# Fitting an antibody to a bacterial cupin domain protein

The site on this bacterial cupin domain protein mixes charged and nonpolar chemistry. Arginines and acidic residues lie among two prolines and an isoleucine, so a binder must cover the hydrocarbon without stranding the neighboring charges.

Target: MSHSGEGARRFSAKEVEGWQNLGDHGIRIGPVITKEEGGPLSAYYARFDRGEVATLPAPYEEVWVVVSGAMTLRTPDRIVTAGPGDLLHVPEHSPGELRAEEDTELACVSVPAH

Starting antibody Fv: VH: QVQLQESGPGLVKPSETLSLTCTVSGFSVSTGWHHWVRQAPGKGLEWLGVIFGKTVTVYNTPFTSRLTISVDTSKNQFSLKLSSVTAADTAVYYCARDDSNLDTHWGQGTLVTVSS VL: EIVLTQSPDFQSVTPKEKVTITCRASQSVEYLLHWYQQKPDQSPKLLIKHASELVSGIPSRFSGSGSGTDFTLTINSLEAEDAATYYCQQVQEAPYTFGQGTKLEIK

A model of the two together, with the target as the first chain:
Amino acid sequence: MSHSGEGARRFSAKEVEGWQNLGDHGIRIGPVITKEEGGPLSAYYARFDRGEVATLPAPYEEVWVVVSGAMTLRTPDRIVTAGPGDLLHVPEHSPGELRAEEDTELACVSVPAH
Amino acid sequence: QVQLQESGPGLVKPSETLSLTCTVSGFSVSTGWHHWVRQAPGKGLEWLGVIFGKTVTVYNTPFTSRLTISVDTSKNQFSLKLSSVTAADTAVYYCARDDSNLDTHWGQGTLVTVSS
Amino acid sequence: EIVLTQSPDFQSVTPKEKVTITCRASQSVEYLLHWYQQKPDQSPKLLIKHASELVSGIPSRFSGSGSGTDFTLTINSLEAEDAATYYCQQVQEAPYTFGQGTKLEIK
């Protein structure tokens, strides 16, 4: 797939090449749109093993779509839970923890691109 | 193994600042969730506040003007300062830490009496 | 702020009886509720997390149930060592409030 194309594209987690470990091997990120394309956003897939935690904040705003499994977003003042089909909105510079309550697959879009 | 231990003066005069530290063993104090909870004699538990990491705090509403929770990474401690105390602040003060399984580990508690 | 109301405040109990303690939240806390046991002069001890998950090392006679606003702690065959004060705590949103407590004493 050419990364320099301008037209509409379809991505699939099964077609991801170059999964990246985040933390201790229990979280994998599969990027499909990155800043190298020159656009305003990033898009990627994520796979968390049960009990894995990603620490926030991030220097970008993001939306996580739960494809399968269950997630909690723990912030200093509340916990937000999400299951399949739910969206988790995480504003830029939001401290907290994103934890998988079971093996979980996510899709994410974030801005700005990274 | 996580261990927490409160320390500080057991007697504080009214209008002064109550100051306690909690020494954390087994984990870095600069990560995770660290709480202060208190219990007046014969009464129930009252959550005071939390610090996430080094600097991000949330305090129970009545304490927002008087309470400071902070971290000292060099000593692996986190602390509580409660200003302008009265007799109503007499309580056993507990420090606590949530682990990665969301189990909460508690210190033994220390009684602080506010009296002239 | 979310208020947790426990019932009963106090109960005098006989060993081997089934004991039920309830906790009602002023708004839904989903499953984000913990149960603690506190014996005299001791720190609180976590028994049940997330409404129904028994903490490792806690005897199986303890169980928790409920979601939303209504929660129950059950001790299926009371032991003398279970004489204590029991607290629920919601962990959905700050302030992370506790119930007023339920004291169990042995007859």
């Amino acid at each position: 797939m050419s990364h320099s194309g301008e037209g509409a594209r379809r991505f699939s987690a099964k077609e991801v090449e170059g999964w990246q470990n985040l933390g201790d091997h229990g979280i994998r990120i599969g990027p499909v749109i990155t800043k190298e394309e020159g656009g305003p956003l990033s898009a990627y897939y994520a796979r968390f093993d049960r009990g894995e935690v990603a620490t926030l904040p991030a220097p970008y705003e993001e939306v996580w779509v739960v494809v399968s499994g269950a997630m909690t977003l723990r912030t200093p003042d509340r916990i937000v839970t999400a299951g399949p089909g739910d969206l988790l909105h995480v504003p830029e510079h939001s401290p907290g923890e994103l934890r998988a309550e079971e093996d979980t697959e996510l899709a994410c879009v974030s801005v700005p691109a990274h | 193994q996580v261990q927490l231990q409160e320390s500080g003066p057991g007697l504080v005069k009214p209008s002064e600042t109550l100051s306690l530290t909690c020494t954390v063993s087994g984990f870095s104090v600069s990560t995770g969730w660290h709480h202060w909870v208190r219990q007046a004699p014969g009464k129930g538990l009252e959550w005071l506040g939390v610090i996430f990491g080094k600097t991000v705090t949330v305090y129970n509403t009545p304490f927002t003007s008087r309470l400071t929770i902070s971290v000292d990474t060099s000593k692996n401690q986190f602390s509580l300062k409660l200003s302008s105390v009265t007799a109503a602040d007499t309580a056993v003060y507990y420090c606590a830490r949530d682990d990665s399984n969301l189990d909460t580990h508690w210190g033994q508690g220390t009684l602080v009496t506010v009296s002239s | 702020e979310i208020v947790l109301t426990q019932s009963p405040d106090f109960q005098s109990v006989t060993p081997k009886e089934k004991v039920t303690i309830t906790c009602r939240a002023s708004q839904s806390v989903e499953y984000l509720l913990h149960w603690y046991q506190q014996k005299p002069d001791q720190s609180p001890k976590l028994l049940i997390k997330h409404a129904s998950e028994l903490v490792s090392g806690i005897p199986s006679r303890f169980s928790g149930s409920g979601s939303g606003t209504d929660f129950t702690l059950t001790i299926n065959s009371l032991e003398a060592e279970d004489a204590a004060t029991y607290y629920c705590q919601q962990v959905q949103e700050a302030p992370y409030t506790f119930g007023q407590g339920t004291k169990l004493e042995i007859k």

Every structure here is predicted, and each mutation's effect is inferred from the modelled interface rather than measured. Numbering runs sequentially along each chain. Antibody residues carry VH or VL, and all others belong to the target.

At the start, VH W33 and VH F52 cover target R74 to P76 and P95 to E97, while VH D98 forms a salt bridge with R74. The VL loops follow the target from P76 to T81.

## 1. VH V50K + VL Q92F

This pair ranks far worse than the start, which remains the working design. Originally, VH V50 grazes target P76, and VL Q92 makes a backbone-to-backbone hydrogen bond with I79. The variant has no reliable pose. Lysine may be costly to bury beside proline, but either mutation could be responsible.

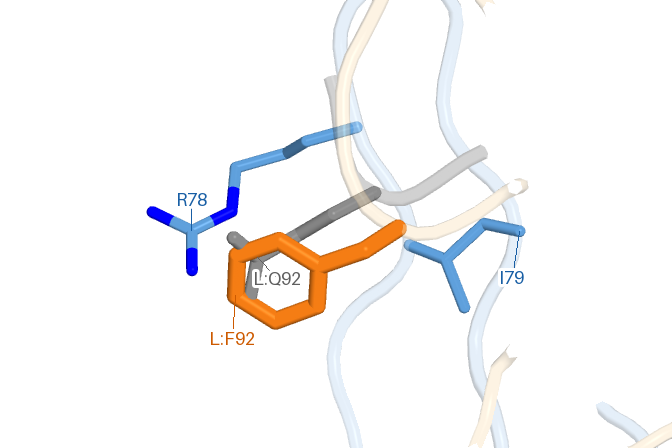
VL Q92F near target R78 and I79, with the old side chain gray, the new one orange and the target's residues blue. Dashes in these pictures mark polar contacts in a single prediction; the text counts only contacts that most of the models share.

## 2. VH F52I + VL Y96R

Predicted binding is far weaker. In the working design, VH F52 lies against target P95, G96 and E97, while VL Y96 contacts D77 and hydrogen-bonds to the backbone of P76 and R78. Losing both aromatic rings plausibly removes important packing, although the variant cannot be placed with confidence.

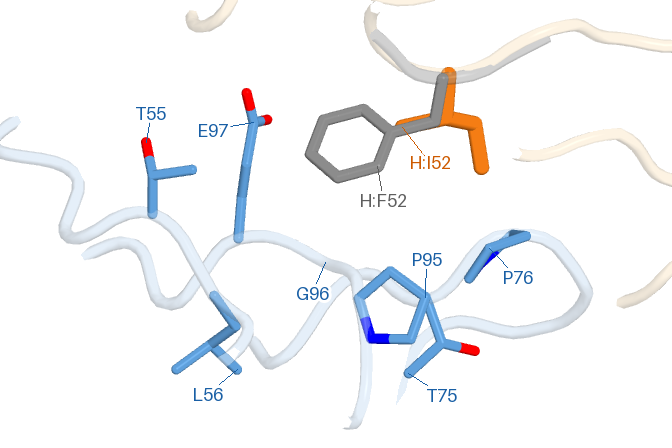
VH F52I, overlaid on the earlier design's pose, near target T55, P76 and P95 to E97.

## 3. VH V56G

Predicted affinity rises sharply, and this becomes the working design. Valine rested against target P76 and P95, which glycine only brushes. Elsewhere, VH V50 now packs against P76, VH F52 reaches T55, and the VH D99 backbone hydrogen-bonds to R74. The contacts of VL Y31 with T81 and VL E93 with R78 disappear.

The branched valine may have propped the antibody away from the rigid prolines, so that removing it lets neighboring residues settle closer.

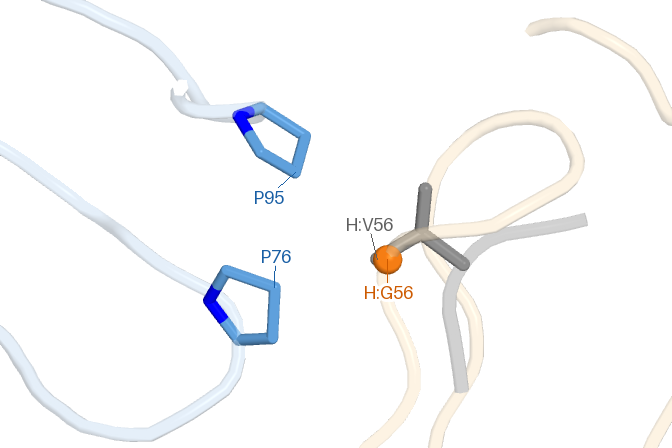
VH V56G beside target P76 and P95.

## 4. VH W33R + VH S100Q

Together these mutations are computed to be strongly unfavorable. VH W33 covered target R74 to P76, G96 and E97, and hydrogen-bonded to E97. Arginine contacts R74 and I79 and bonds to the T75 backbone, but brings its positive charge close to that of R74.

Glutamine packs against target V53, which serine scarcely reached. VH F52 loses T55 and gains R74 to P76, and the VH D99 bond disappears. Repulsion and lost ring coverage are plausible causes, though the pair does not isolate them.

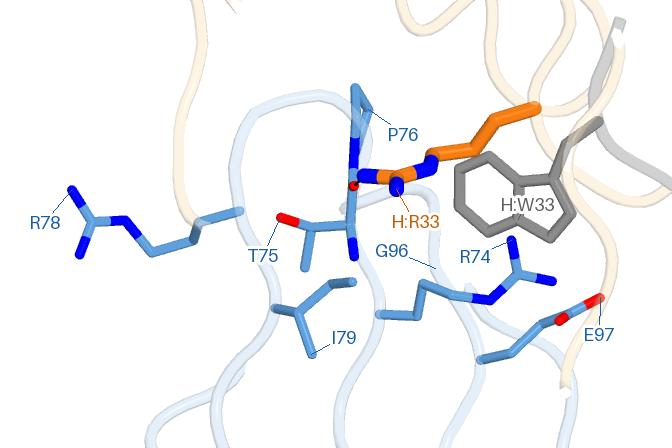
VH W33R among target R74 to P76, I79, G96 and E97.

## 5. VH H35Y + VL A94V

The result ranks far below the working design. Tyrosine hydrogen-bonds to target R74, which histidine hardly touched, and valine keeps alanine's packing and backbone bond with D77. VL Y31 regains T81, but VH V50 loses P76, and VL Y96 loses its P76 bond and D77 packing. The added bulk may displace neighbors at a cost greater than the new bond's value.

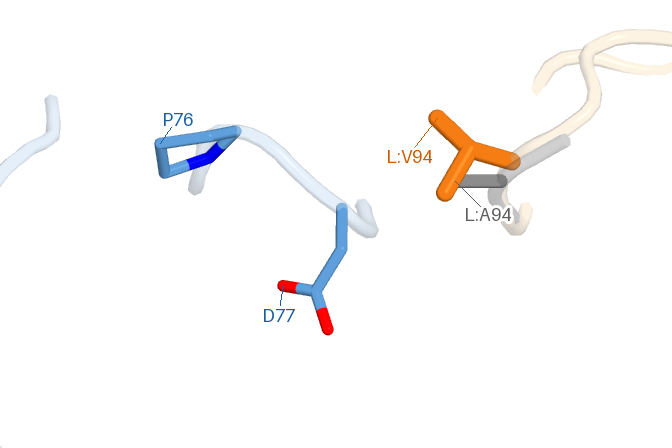
VL A94V beside target P76 and D77.

## 6. VH W33Y

Predicted affinity falls steeply. Tyrosine retains packing against target R74 to P76 and bonds to the R74 backbone, but gives up G96 and E97, including the E97 hydrogen bond. This single mutation suggests that aromatic character is insufficient: tryptophan's larger ring system spans both target segments and offers an NH to glutamate.

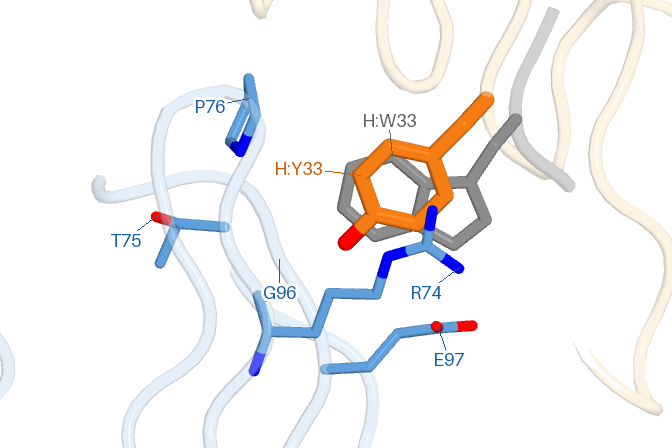
VH W33Y with target R74 to P76, G96 and E97.

## 7. VH F52L + VH G56L

With these two leucines, predicted binding is much weaker. VH F52 had covered target T55 and P95 to E97, while VH G56 left room beside P76 and P95. No trustworthy pose emerges. Renewed crowding would fit design 3, but losing the phenyl ring could also matter.

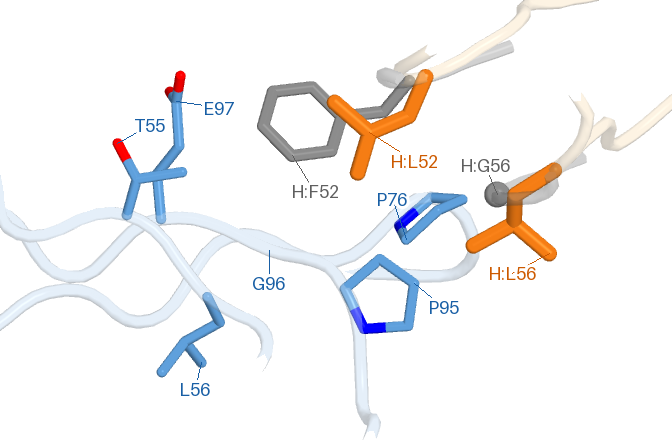
VH F52L + VH G56L near target T55, P76 and P95 to E97.

## 8. VH V50A

This small truncation ranks far worse. Valine packed against target P76, whereas alanine makes no consistent contact. The hydrogen bonds from VH W33 to E97 and VH D99 to R74 also vanish, suggesting that valine helps position its neighbors.

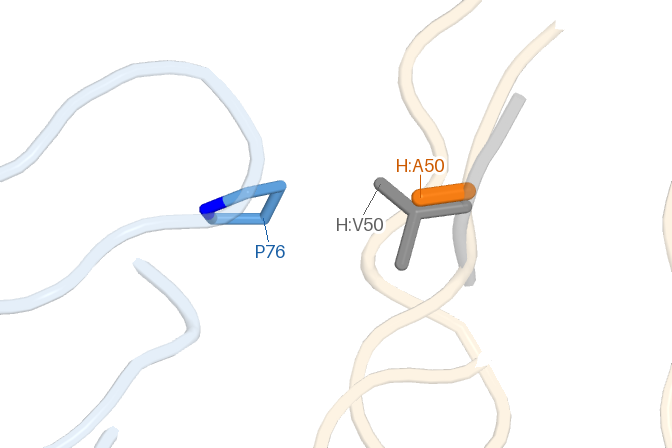
VH V50A beside target P76.

## 9. VH L102F

Predicted affinity is higher, and the mutation joins VH V56G in the working design. Leucine only skimmed target R74, while phenylalanine packs against both R74 and I79. A flat ring suits arginine's planar head and isoleucine's hydrocarbon, and probably fills space that leucine left open.

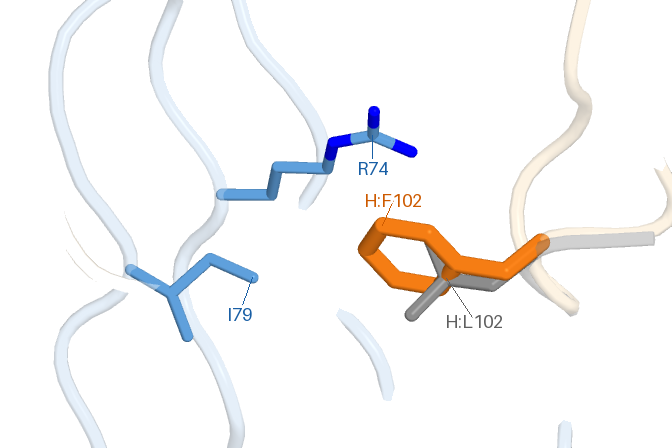
VH L102F with target R74 and I79.

## 10. VH D99H

Histidine is computed to be unfavorable against the new working design. The aspartate's backbone bond to target R74 gives way to glancing contact with R74 and E97, and VH N101 loses a hydrogen bond to target R99. Aspartate may support the loop shape that presents both bonds, and its charge may suit the nearby arginines.

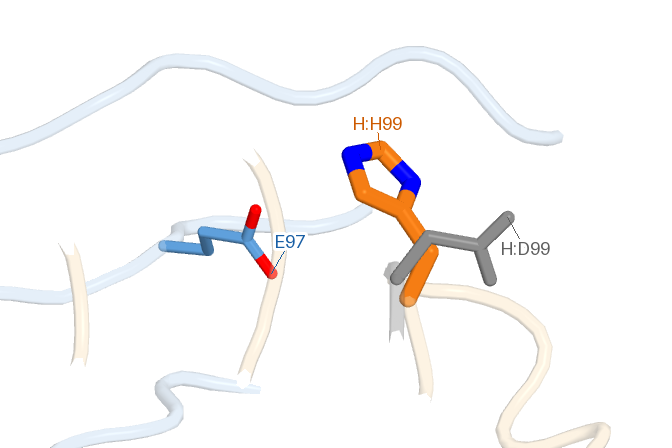
VH D99H near target E97.

## 11. VH F52W + VL Y96L

This combination ranks worse. Tryptophan keeps phenylalanine's contacts with target P95 to E97 but loses T55. Leucine has no stable contact to replace tyrosine's D77 packing and bonds to the P76 and R78 backbone. Either loss could account for the decline.

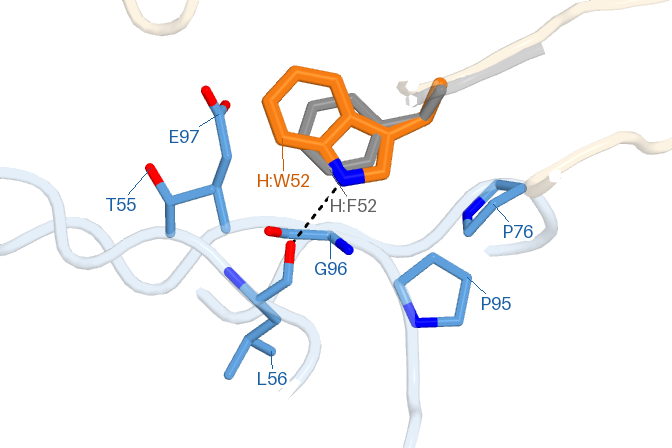
VH F52W near target T55, P76 and P95 to E97.

## 12. VH V50P + VL Q92Y

Predicted binding weakens. Proline packs against target P76, which valine touches only lightly in the current working design, and tyrosine preserves glutamine's backbone bond with I79. These contacts do not explain the result.

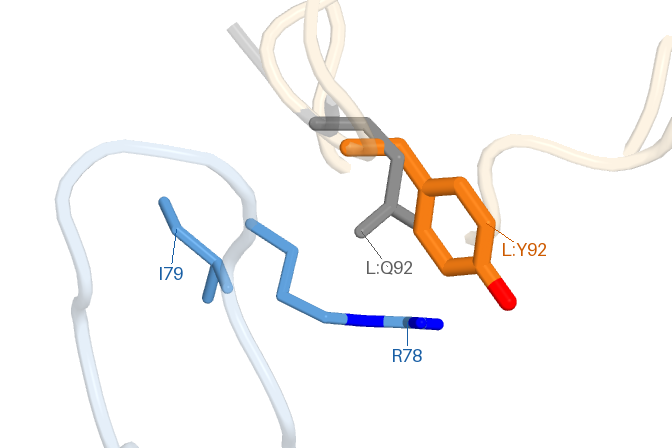
VL Q92Y beside target R78 and I79.

## 13. VH T57R + VH V58W

Predicted affinity is essentially unchanged, so neither mutation is kept. Arginine, like threonine, merely grazes target P76, and tryptophan contacts P76 and D77 as valine did. The extra bulk seems to be accommodated without engaging more of the target.

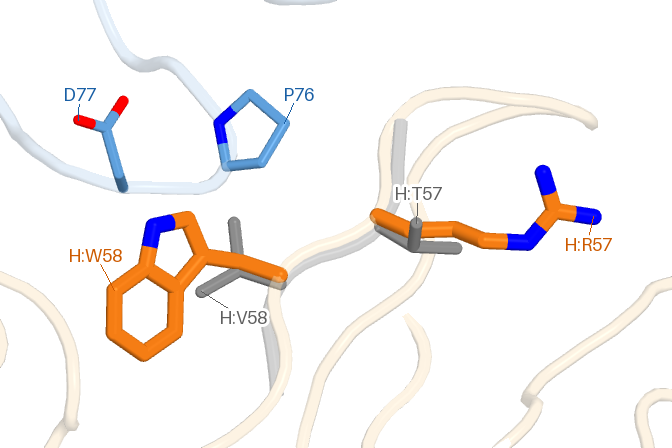
VH T57R + VH V58W near target P76 and D77.

## 14. VL E30T + VL Y96F

The pair ranks about level with the working design and is not carried forward. Threonine loses glutamate's faint contact with target T81. Phenylalanine keeps the D77 packing but lacks tyrosine's bonds to the P76 and R78 backbone, while VL Q92 gains a bond to the I79 backbone. The hydroxyl appears dispensable here, although compensation is possible.

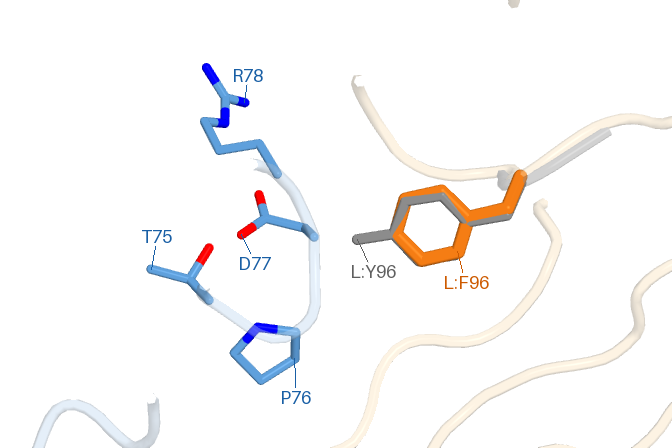
VL Y96F beside target T75 to R78.

## 15. VH V58S + VL L32F

Predicted binding is stronger, and both mutations enter the working design. Serine retains valine's packing against target P76 and D77 and adds a hydrogen bond to D77. Phenylalanine extends leucine's I79 contact to T81. VL Y96 trades its D77 packing for a bond to that residue's backbone. A hydroxyl suits aspartate and a broad ring suits the strand surface, but their contributions cannot be separated.

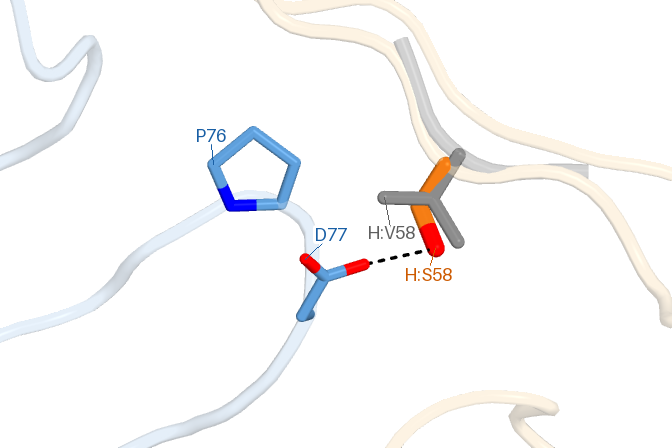
VH V58S with target P76 and D77.

## What the target wants from a binder

The best design overall carries VH V56G + VH V58S + VH L102F + VL L32F. It ranks far better than the start, with a confidently predicted interface.

Final Fv: VH: QVQLQESGPGLVKPSETLSLTCTVSGFSVSTGWHHWVRQAPGKGLEWLGVIFGKTGTSYNTPFTSRLTISVDTSKNQFSLKLSSVTAADTAVYYCARDDSNFDTHWGQGTLVTVSS VL: EIVLTQSPDFQSVTPKEKVTITCRASQSVEYFLHWYQQKPDQSPKLLIKHASELVSGIPSRFSGSGSGTDFTLTINSLEAEDAATYYCQQVQEAPYTFGQGTKLEIK

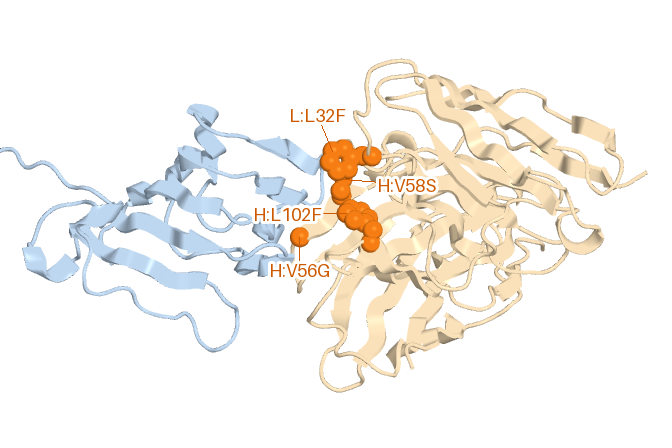
The final complex, with the target pale blue, the binder pale orange and side chains that differ from the start as orange spheres.

The predictions favor aromatic coverage of the site: tryptophan at VH 33 to span target R74 to P76 and reach E97, and phenylalanine at VH 102 against R74 and I79. Beside the prolines, they favor glycine at VH 56 and valine at VH 50. Target R74 is also met by the VH D98 salt bridge and the backbone of VH D99, where aspartate outranks histidine.

Paired mutations give more tentative support to phenylalanine at VH 52 and VL 32, a small hydrogen-bond donor at VH 58, and tyrosine or phenylalanine at VL 96. The backbones of VL Q92 and VL A94 hold target I79 and D77.

The predictions argue against bulk at VH 56, trimming VH V50 and replacing VH W33. Less certainly, they disfavor positive charge beside target R74 and added bulk that disturbs contacts with the P76 and D77 loop.